Binder variants against a DUF3617 family protein

The target is a DUF3617 family protein from Sphingomonadaceae: MKDGGYRMTTGLHALRVAVTMLIAASPTASQALSAPPLKGLEPGEWELRERPEEGERGGVRNICLADMRQLIQLRHARNSCKRLTVDESAKRLAISYDCAGAGGGRTDIRIETPRLVQIRSQGVADGAPFSFSMEARRIGACH

The starting minibinder is: DDNYYFLLIFVYYKNPKDSPDIYEELVPKEEFTDEKADEIIEKYVKEYKKDKKAKRIYVFDNKKMKFKEIKLN

Here is the predicted structure of the unmutated complex.
């Protein structure tokens, strides 16, 4: 197995699990910069429609989004997290994020239009695993 | 939506003040079998069993869309 693992912790952890020469995507700018694929999304009020699971109806809620990067860590919305872009193209973004003691996750966003995206996210929050898929659609201006 | 599946690996410690460690392992889809996933997971289990501070591992398997919990110490 080639060293495909990527460690996101900032702590001093001496265990070596296959961390080799990870090619940092860009010097200085890779983690803190805007997510370019999200730049084309229109801010405003967005409807978040979670895909139903067996025996459940999917949840729907509205959220005012001024910074579209908020879609990356919906289960860690109040945490300041370190983010690492895993993959990106014009219409797709995959980001891992690490919120230290609050956990972390990975989010995949597929952009269908500037007002419509598909989000898949999984991770651990408050010590409990989560996994969800949702459709996010801009429905208007925020109030 | 590309050529790989991934495993997310979360290592939790006995002391709640110790932040969990988080890893992502990317595996080409054509190589991703249950045996390959178990091989990768076993590497983490073997390594972290040596660390008496490590309590458990959660693993998210992107192909199955499921979590697995492994108790360590």
């Amino acid at each position: 197995m080639k060293d495909g693992g990527y460690r996101m912790t900032t702590g001093l952890h001496a265990l070596r699990v296959a961390v080799t020469m990870l090619i940092a995507a860009s010097p200085t700018a890779s983690q803190a910069l805007s997510a370019p694929p999200l730049k084309g999304l229109e801010p405003g009020e967005w409807e978040l429609r979670e895909r139903p699971e067996e025996g459940e109806r999917g949840g729907v809620r509205n959220i005012c989004l001024a910074d579209m990067r908020q879609l990356i860590q919906l289960r860690h919305a109040r945490n300041s997290c370190k983010r690492l872009t895993v993959d990106e193209s014009a219409k797709r973004l995959a980001i891992s994020y690490d919120c230290a003691g609050a956990g972390g996750g990975r989010t995949d966003i597929r952009i269908e239009t500037p007002r419509l995206v598909q989000i898949r996210s999984q991770g651990v929050a408050d010590g409990a695993p989560f996994s969800f898929s949702m459709e996010a659609r801009r429905i208007g201006a925020c109030h | 939506d590309d050529n790989y599946y991934f495993l997310l690996i979360f290592v939790y410690y006995k002391n709640p003040k110790d932040s969990p460690d988080i890893y992502e392992e990317l595996v080409p889809k054509e190589e991703f079998t249950d045996e390959k996933a178990d091989e990768i997971i076993e590497k983490y289990v073997k390594e972290y069993k040596k660390d008496k501070k490590a309590k458990r591992i959660y693993v998210f398997d992107n192909k199955k869309m499921k979590f697995k919990e492994i108790k360590l110490n």

All structures and effects on binding described here are inferred by computation, not measured.

The first step, F10->M in the binder's first strand, decreases predicted affinity. F10 rests against target G123 and V124, whereas the methionine variant cannot be placed reliably on the target. Glycine has no side chain, so it may leave a patch of backbone that a flat ring covers better than a flexible chain. The starting design remains the incumbent.

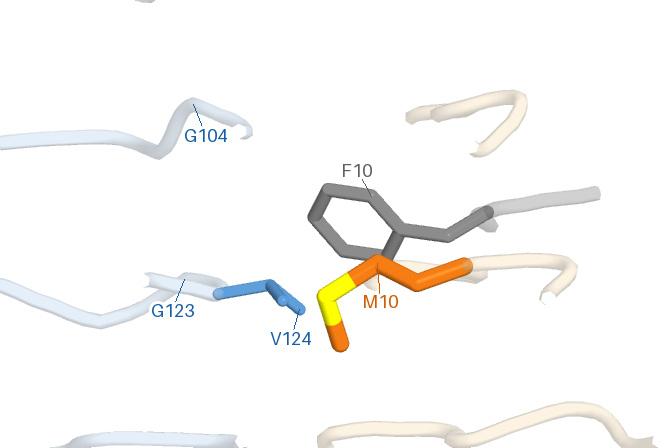
F10->M, with the old side chain gray, the new one orange, and target G104, G123 and V124 blue. The close-ups each come from a single predicted structure, whose polar contacts are dashed; the description keeps to bonds found in a majority of the models.

F10->I also ranks lower and is dropped. Again the modelled binding position becomes uncertain. Isoleucine is hydrophobic but short and branched, which suggests that greasiness alone cannot replace the ring against target G123 and V124.

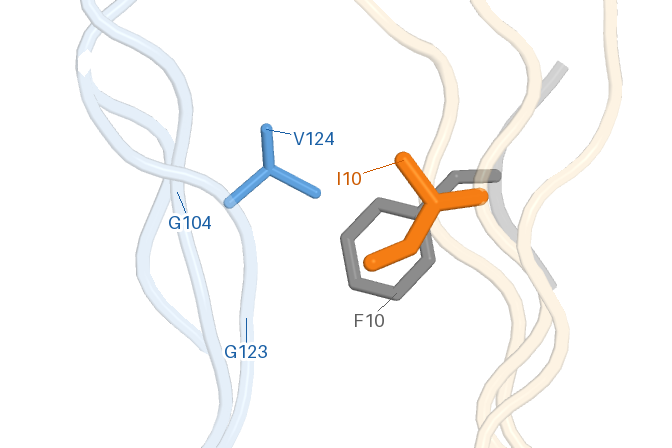
F10->I beside target G104, G123 and V124.

Y58->W, in the binder's third strand, leaves predicted affinity about the same. Tyrosine lies against target P129, and the larger tryptophan also reaches V124 as the binder shifts. Either ring appears adequate beside the proline, and Y58 stays.

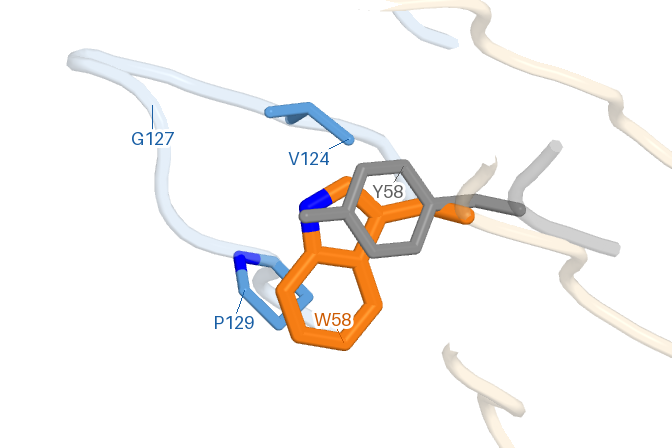
Y58->W near target V124, G127 and P129.

D21->N, in the second strand, ranks about level with the incumbent. Aspartate only grazes target T9, while asparagine hydrogen-bonds to the backbone of target G4. The binder moves, and its I22 trades contact with target D98 for Y6. The exchange brings no evident advantage and is not kept.

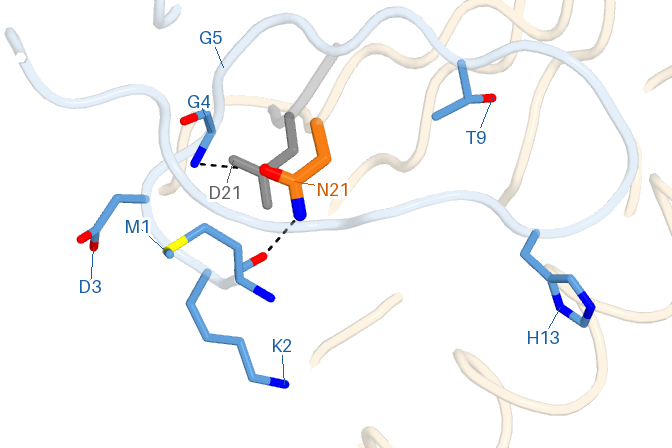
D21->N with target residues including G4 and T9.

The neighboring mutation I22->M increases predicted affinity. Isoleucine contacts target M8 and D98 and pairs its backbone with M8. In a shifted arrangement, methionine pairs with the backbone of target G5 and R7 and nestles against Y6 and G104, while binder F10 also gains contact with G104. An unbranched side chain may let the strands settle together more comfortably. This variant becomes the incumbent.

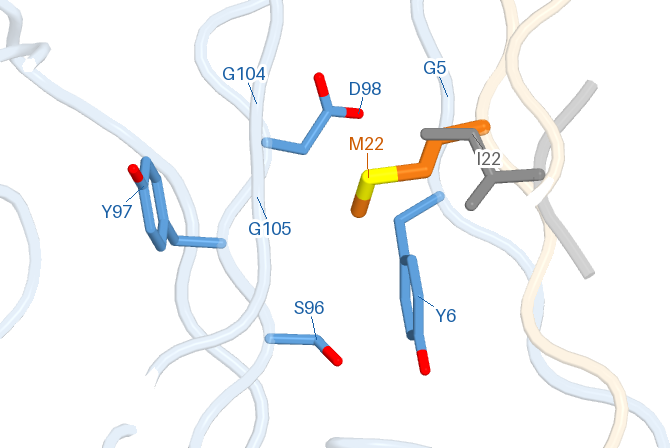
I22->M among target residues including G5, Y6, D98 and G104.

On this background, F10->S is predicted to destabilize the complex severely. The incumbent's ring now covers target G104, G123 and V124. Small, polar serine probably leaves that surface bare, and no dependable binding position emerges. F10 is retained.

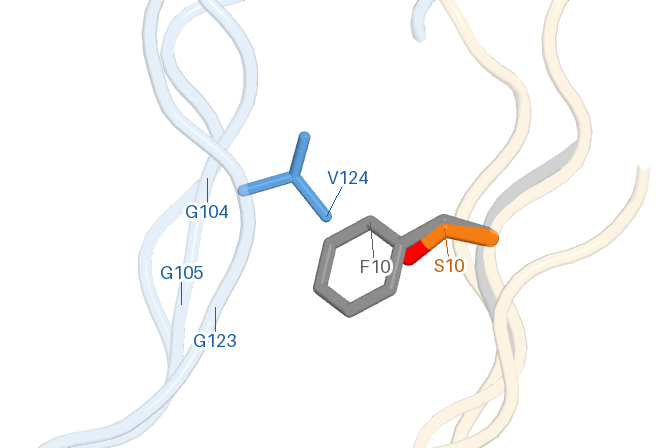
F10->S, overlaid on the incumbent's pose, with target G104, G105, G123 and V124.

F10->L ranks far lower too and is set aside. Leucine often substitutes for phenylalanine, yet here the modelled complex loses its well-defined arrangement. The patch formed by target G104, G123 and V124 seems to need a broad, flat face, which leucine lacks.

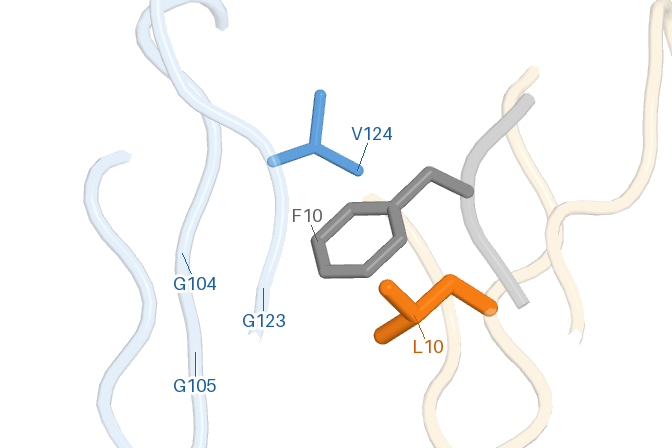
F10->L beside target G104, G105, G123 and V124.

F67->W, in the binder's fourth strand, is expected to enhance affinity greatly. Tryptophan keeps phenylalanine's contacts with target Q122, G123 and P129, reaches V124, and hydrogen-bonds to the backbone of F130. Its larger ring carries an NH donor that phenylalanine lacks, so the gain plausibly combines wider coverage with a polar anchor. Elsewhere, binder L8 exchanges target R106 for G105, and binder K66 loses a salt bridge to target E54. W67 joins M22 in the incumbent.

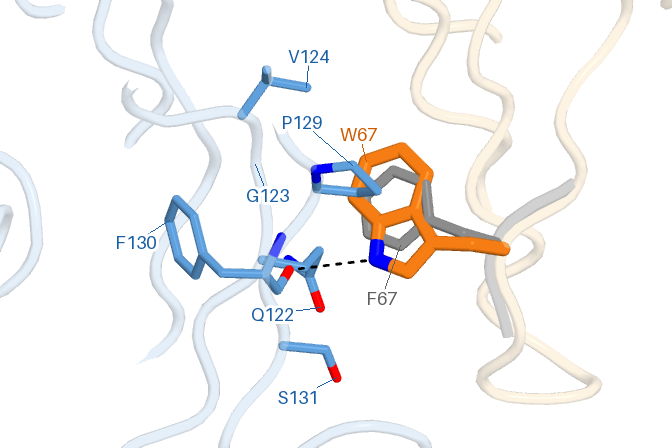
F67->W with target residues including Q122, G123, V124, P129 and F130.

With Y12->I, in the first strand, the design ranks higher. Tyrosine leans on target V124 and G127, whereas isoleucine only brushes V124. Binder Y58 also loses its hydrogen bond to the target G127 backbone, and binder W67 loses contact with V124. These losses do not explain the result, although isoleucine's preference for strands might help the binder's own fold. I12 is carried forward.

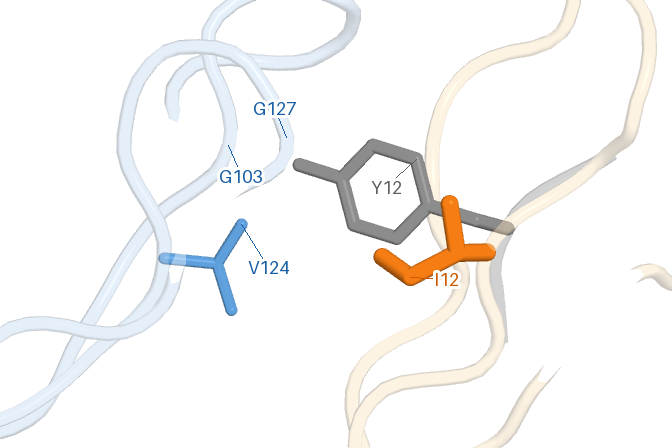
Y12->I near target G103, V124 and G127.

Predicted affinity decreases sharply with F10->K. The ring's fit against target G104, G123 and V124 gives way to an uncertain placement of the binder. Lysine offers no flat surface and would probably bury a charge against uncharged residues. The incumbent stands.

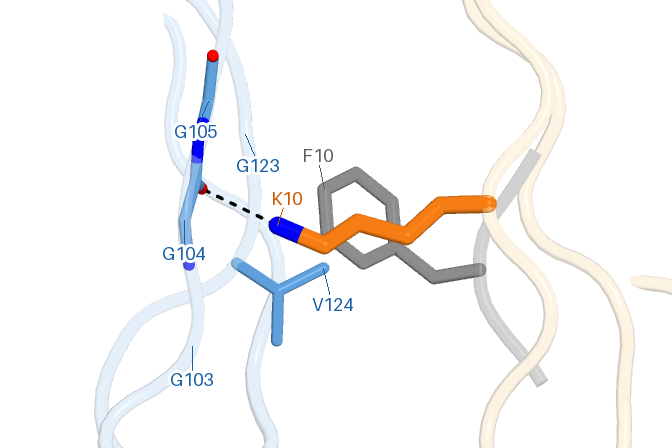
F10->K beside target G103, G104, G105, G123 and V124.

M22->K has little effect on predicted affinity. Lysine preserves the contact with target Y6 and backbone pairing with R7, but gives up pairing with G5 and packing against D98, G104 and G105. Instead it hydrogen-bonds to target S96 and the backbones of Y97 and G105. Binder L8 loses target G105, and binder E24 its bond to S96. The new polar contacts may roughly offset these losses, and M22 stays.

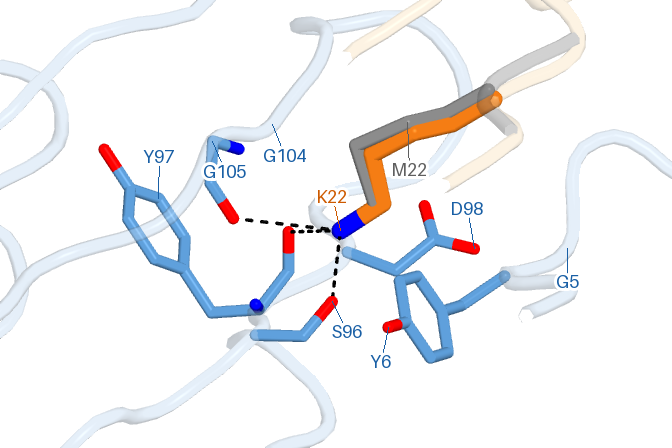
M22->K among target residues including Y6, S96, Y97 and G105.

D21->S ranks about the same as the incumbent and is not adopted. Aspartate now sits at the fringe of target K2 and G5, while serine hydrogen-bonds to the backbone of target D3. As with asparagine, a bond near the target's chain end adds little, perhaps because water competes for it.

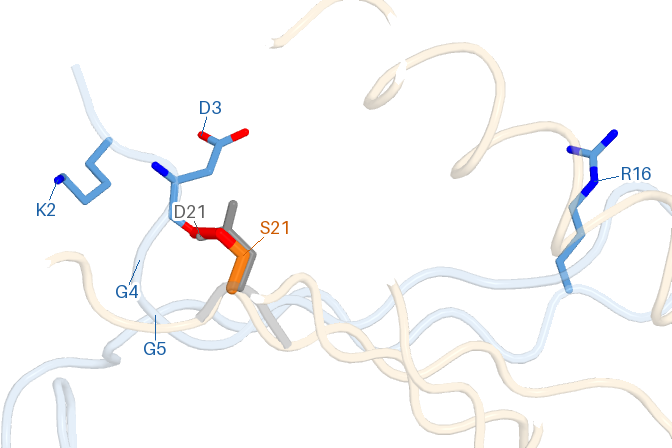
D21->S near target K2, D3, G4, G5 and R16.

K43->H, in the binder's helix, is predicted to leave the complex about as stable as before. Neither side chain makes lasting contact with the target, which probably explains the indifference. The binder does shift, and its E24 loses backbone pairing with target T9, at no apparent cost. K43 remains.

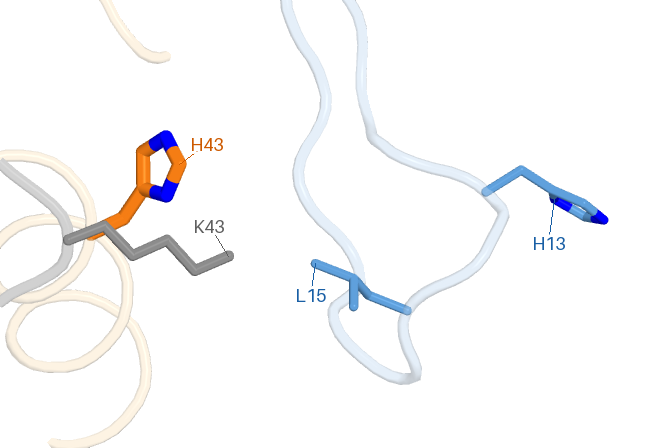
K43->H with target H13 and L15.

Y23->W, in the second strand, leaves the ranking essentially unchanged. Tyrosine lies along target R7 and hydrogen-bonds to it, while tryptophan contacts Y6 and R7 without that bond. As the binder moves, its M22 and E24 gain backbone pairing with target M8 and Y6, but its L8, P20 and M22 each lose some packing. The changes appear to balance, and Y23 is kept.

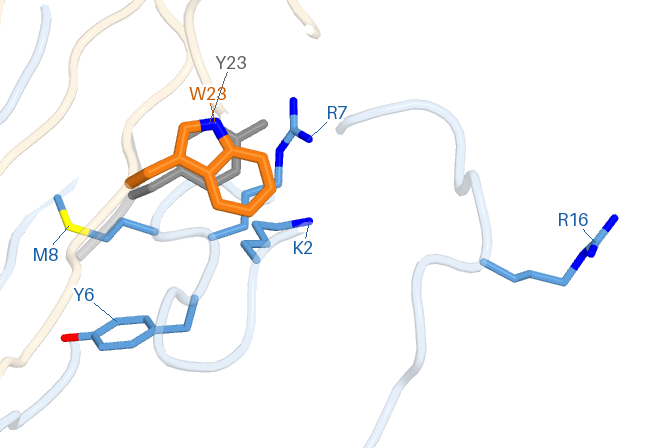
Y23->W beside target residues including Y6, R7 and M8.

F6->M, in the first strand, is expected to reduce affinity substantially. Phenylalanine spans target R106 and Q122, but methionine holds only R106. The binder shifts, gaining hydrogen bonds to the backbone of target G5 and Y6, while its D1, L8 and M22 lose contacts with target D87, G105 and Y6, respectively. A rigid ring across the two long side chains may help hold the binder in place. F6 stays.

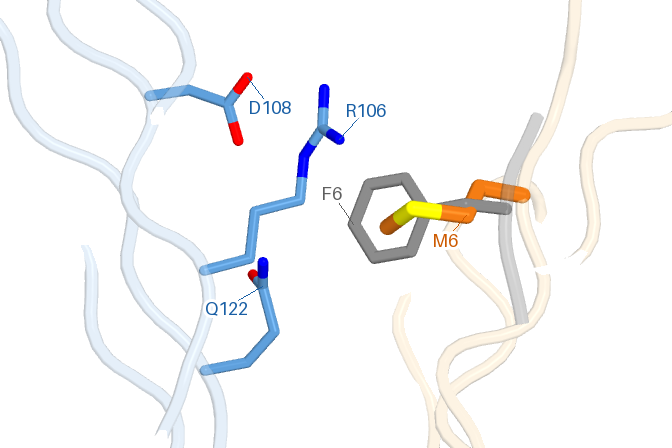
F6->M with target R106, D108 and Q122.

Y13->F, also in the first strand, produces no clear change in predicted affinity. Tyrosine touches target K2, whereas phenylalanine finds no steady partner. In the shifted complex, binder E24 pairs with the backbone of target Y6 instead of R7, binder L26 pairs with target G4, and binder M22 trades target Y6 for M8. The hydroxyl seems dispensable, but the incumbent is retained.

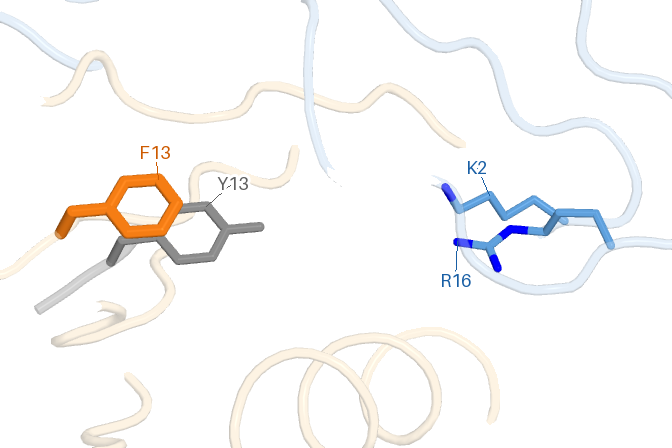
Y13->F near target K2 and R16.

The best design overall carries Y12->I, I22->M and F67->W, and ranks far higher than the start: DDNYYFLLIFVIYKNPKDSPDMYEELVPKEEFTDEKADEIIEKYVKEYKKDKKAKRIYVFDNKKMKWKEIKLN

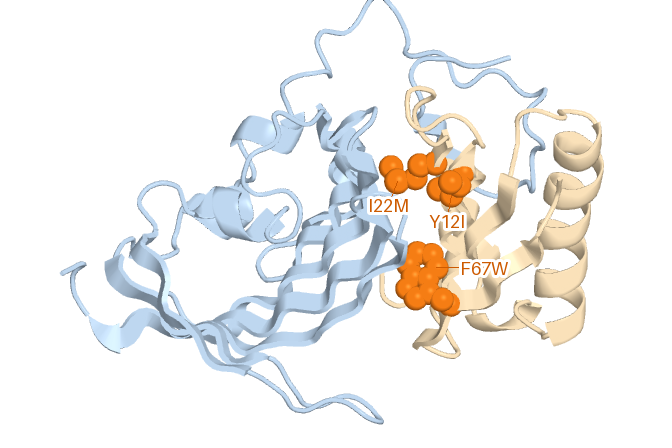
The whole final complex, with the target pale blue, the binder pale orange, and side chains that differ from the start as orange spheres.

The predictions favor a binder that lays aromatic rings across this target's glycine-rich strands. Phenylalanine at binder position 10 covers target G104, G123 and V124, and phenylalanine at 6 spans target R106 and Q122. Tryptophan at 67 combines packing around target P129 with a hydrogen bond to the F130 backbone. Isoleucine is preferred to tyrosine at 12, for reasons the contacts leave open.

The binder's second strand supplies backbone pairing with target G5, R7 and T9. At binder position 22, a long, unbranched side chain appears to suit the site, with methionine ranking above isoleucine and lysine about level with methionine. Binder E24 adds a modelled salt bridge to target R106, though no mutation tests its worth.

The substitutions tried at binder positions 13, 21, 23, 43 and 58 make little predicted difference, so an extra contact alone is no assurance of a gain. Above all, the predictions argue against replacing the ring at 10 with an aliphatic, small polar or positively charged side chain, or the ring at 6 with methionine.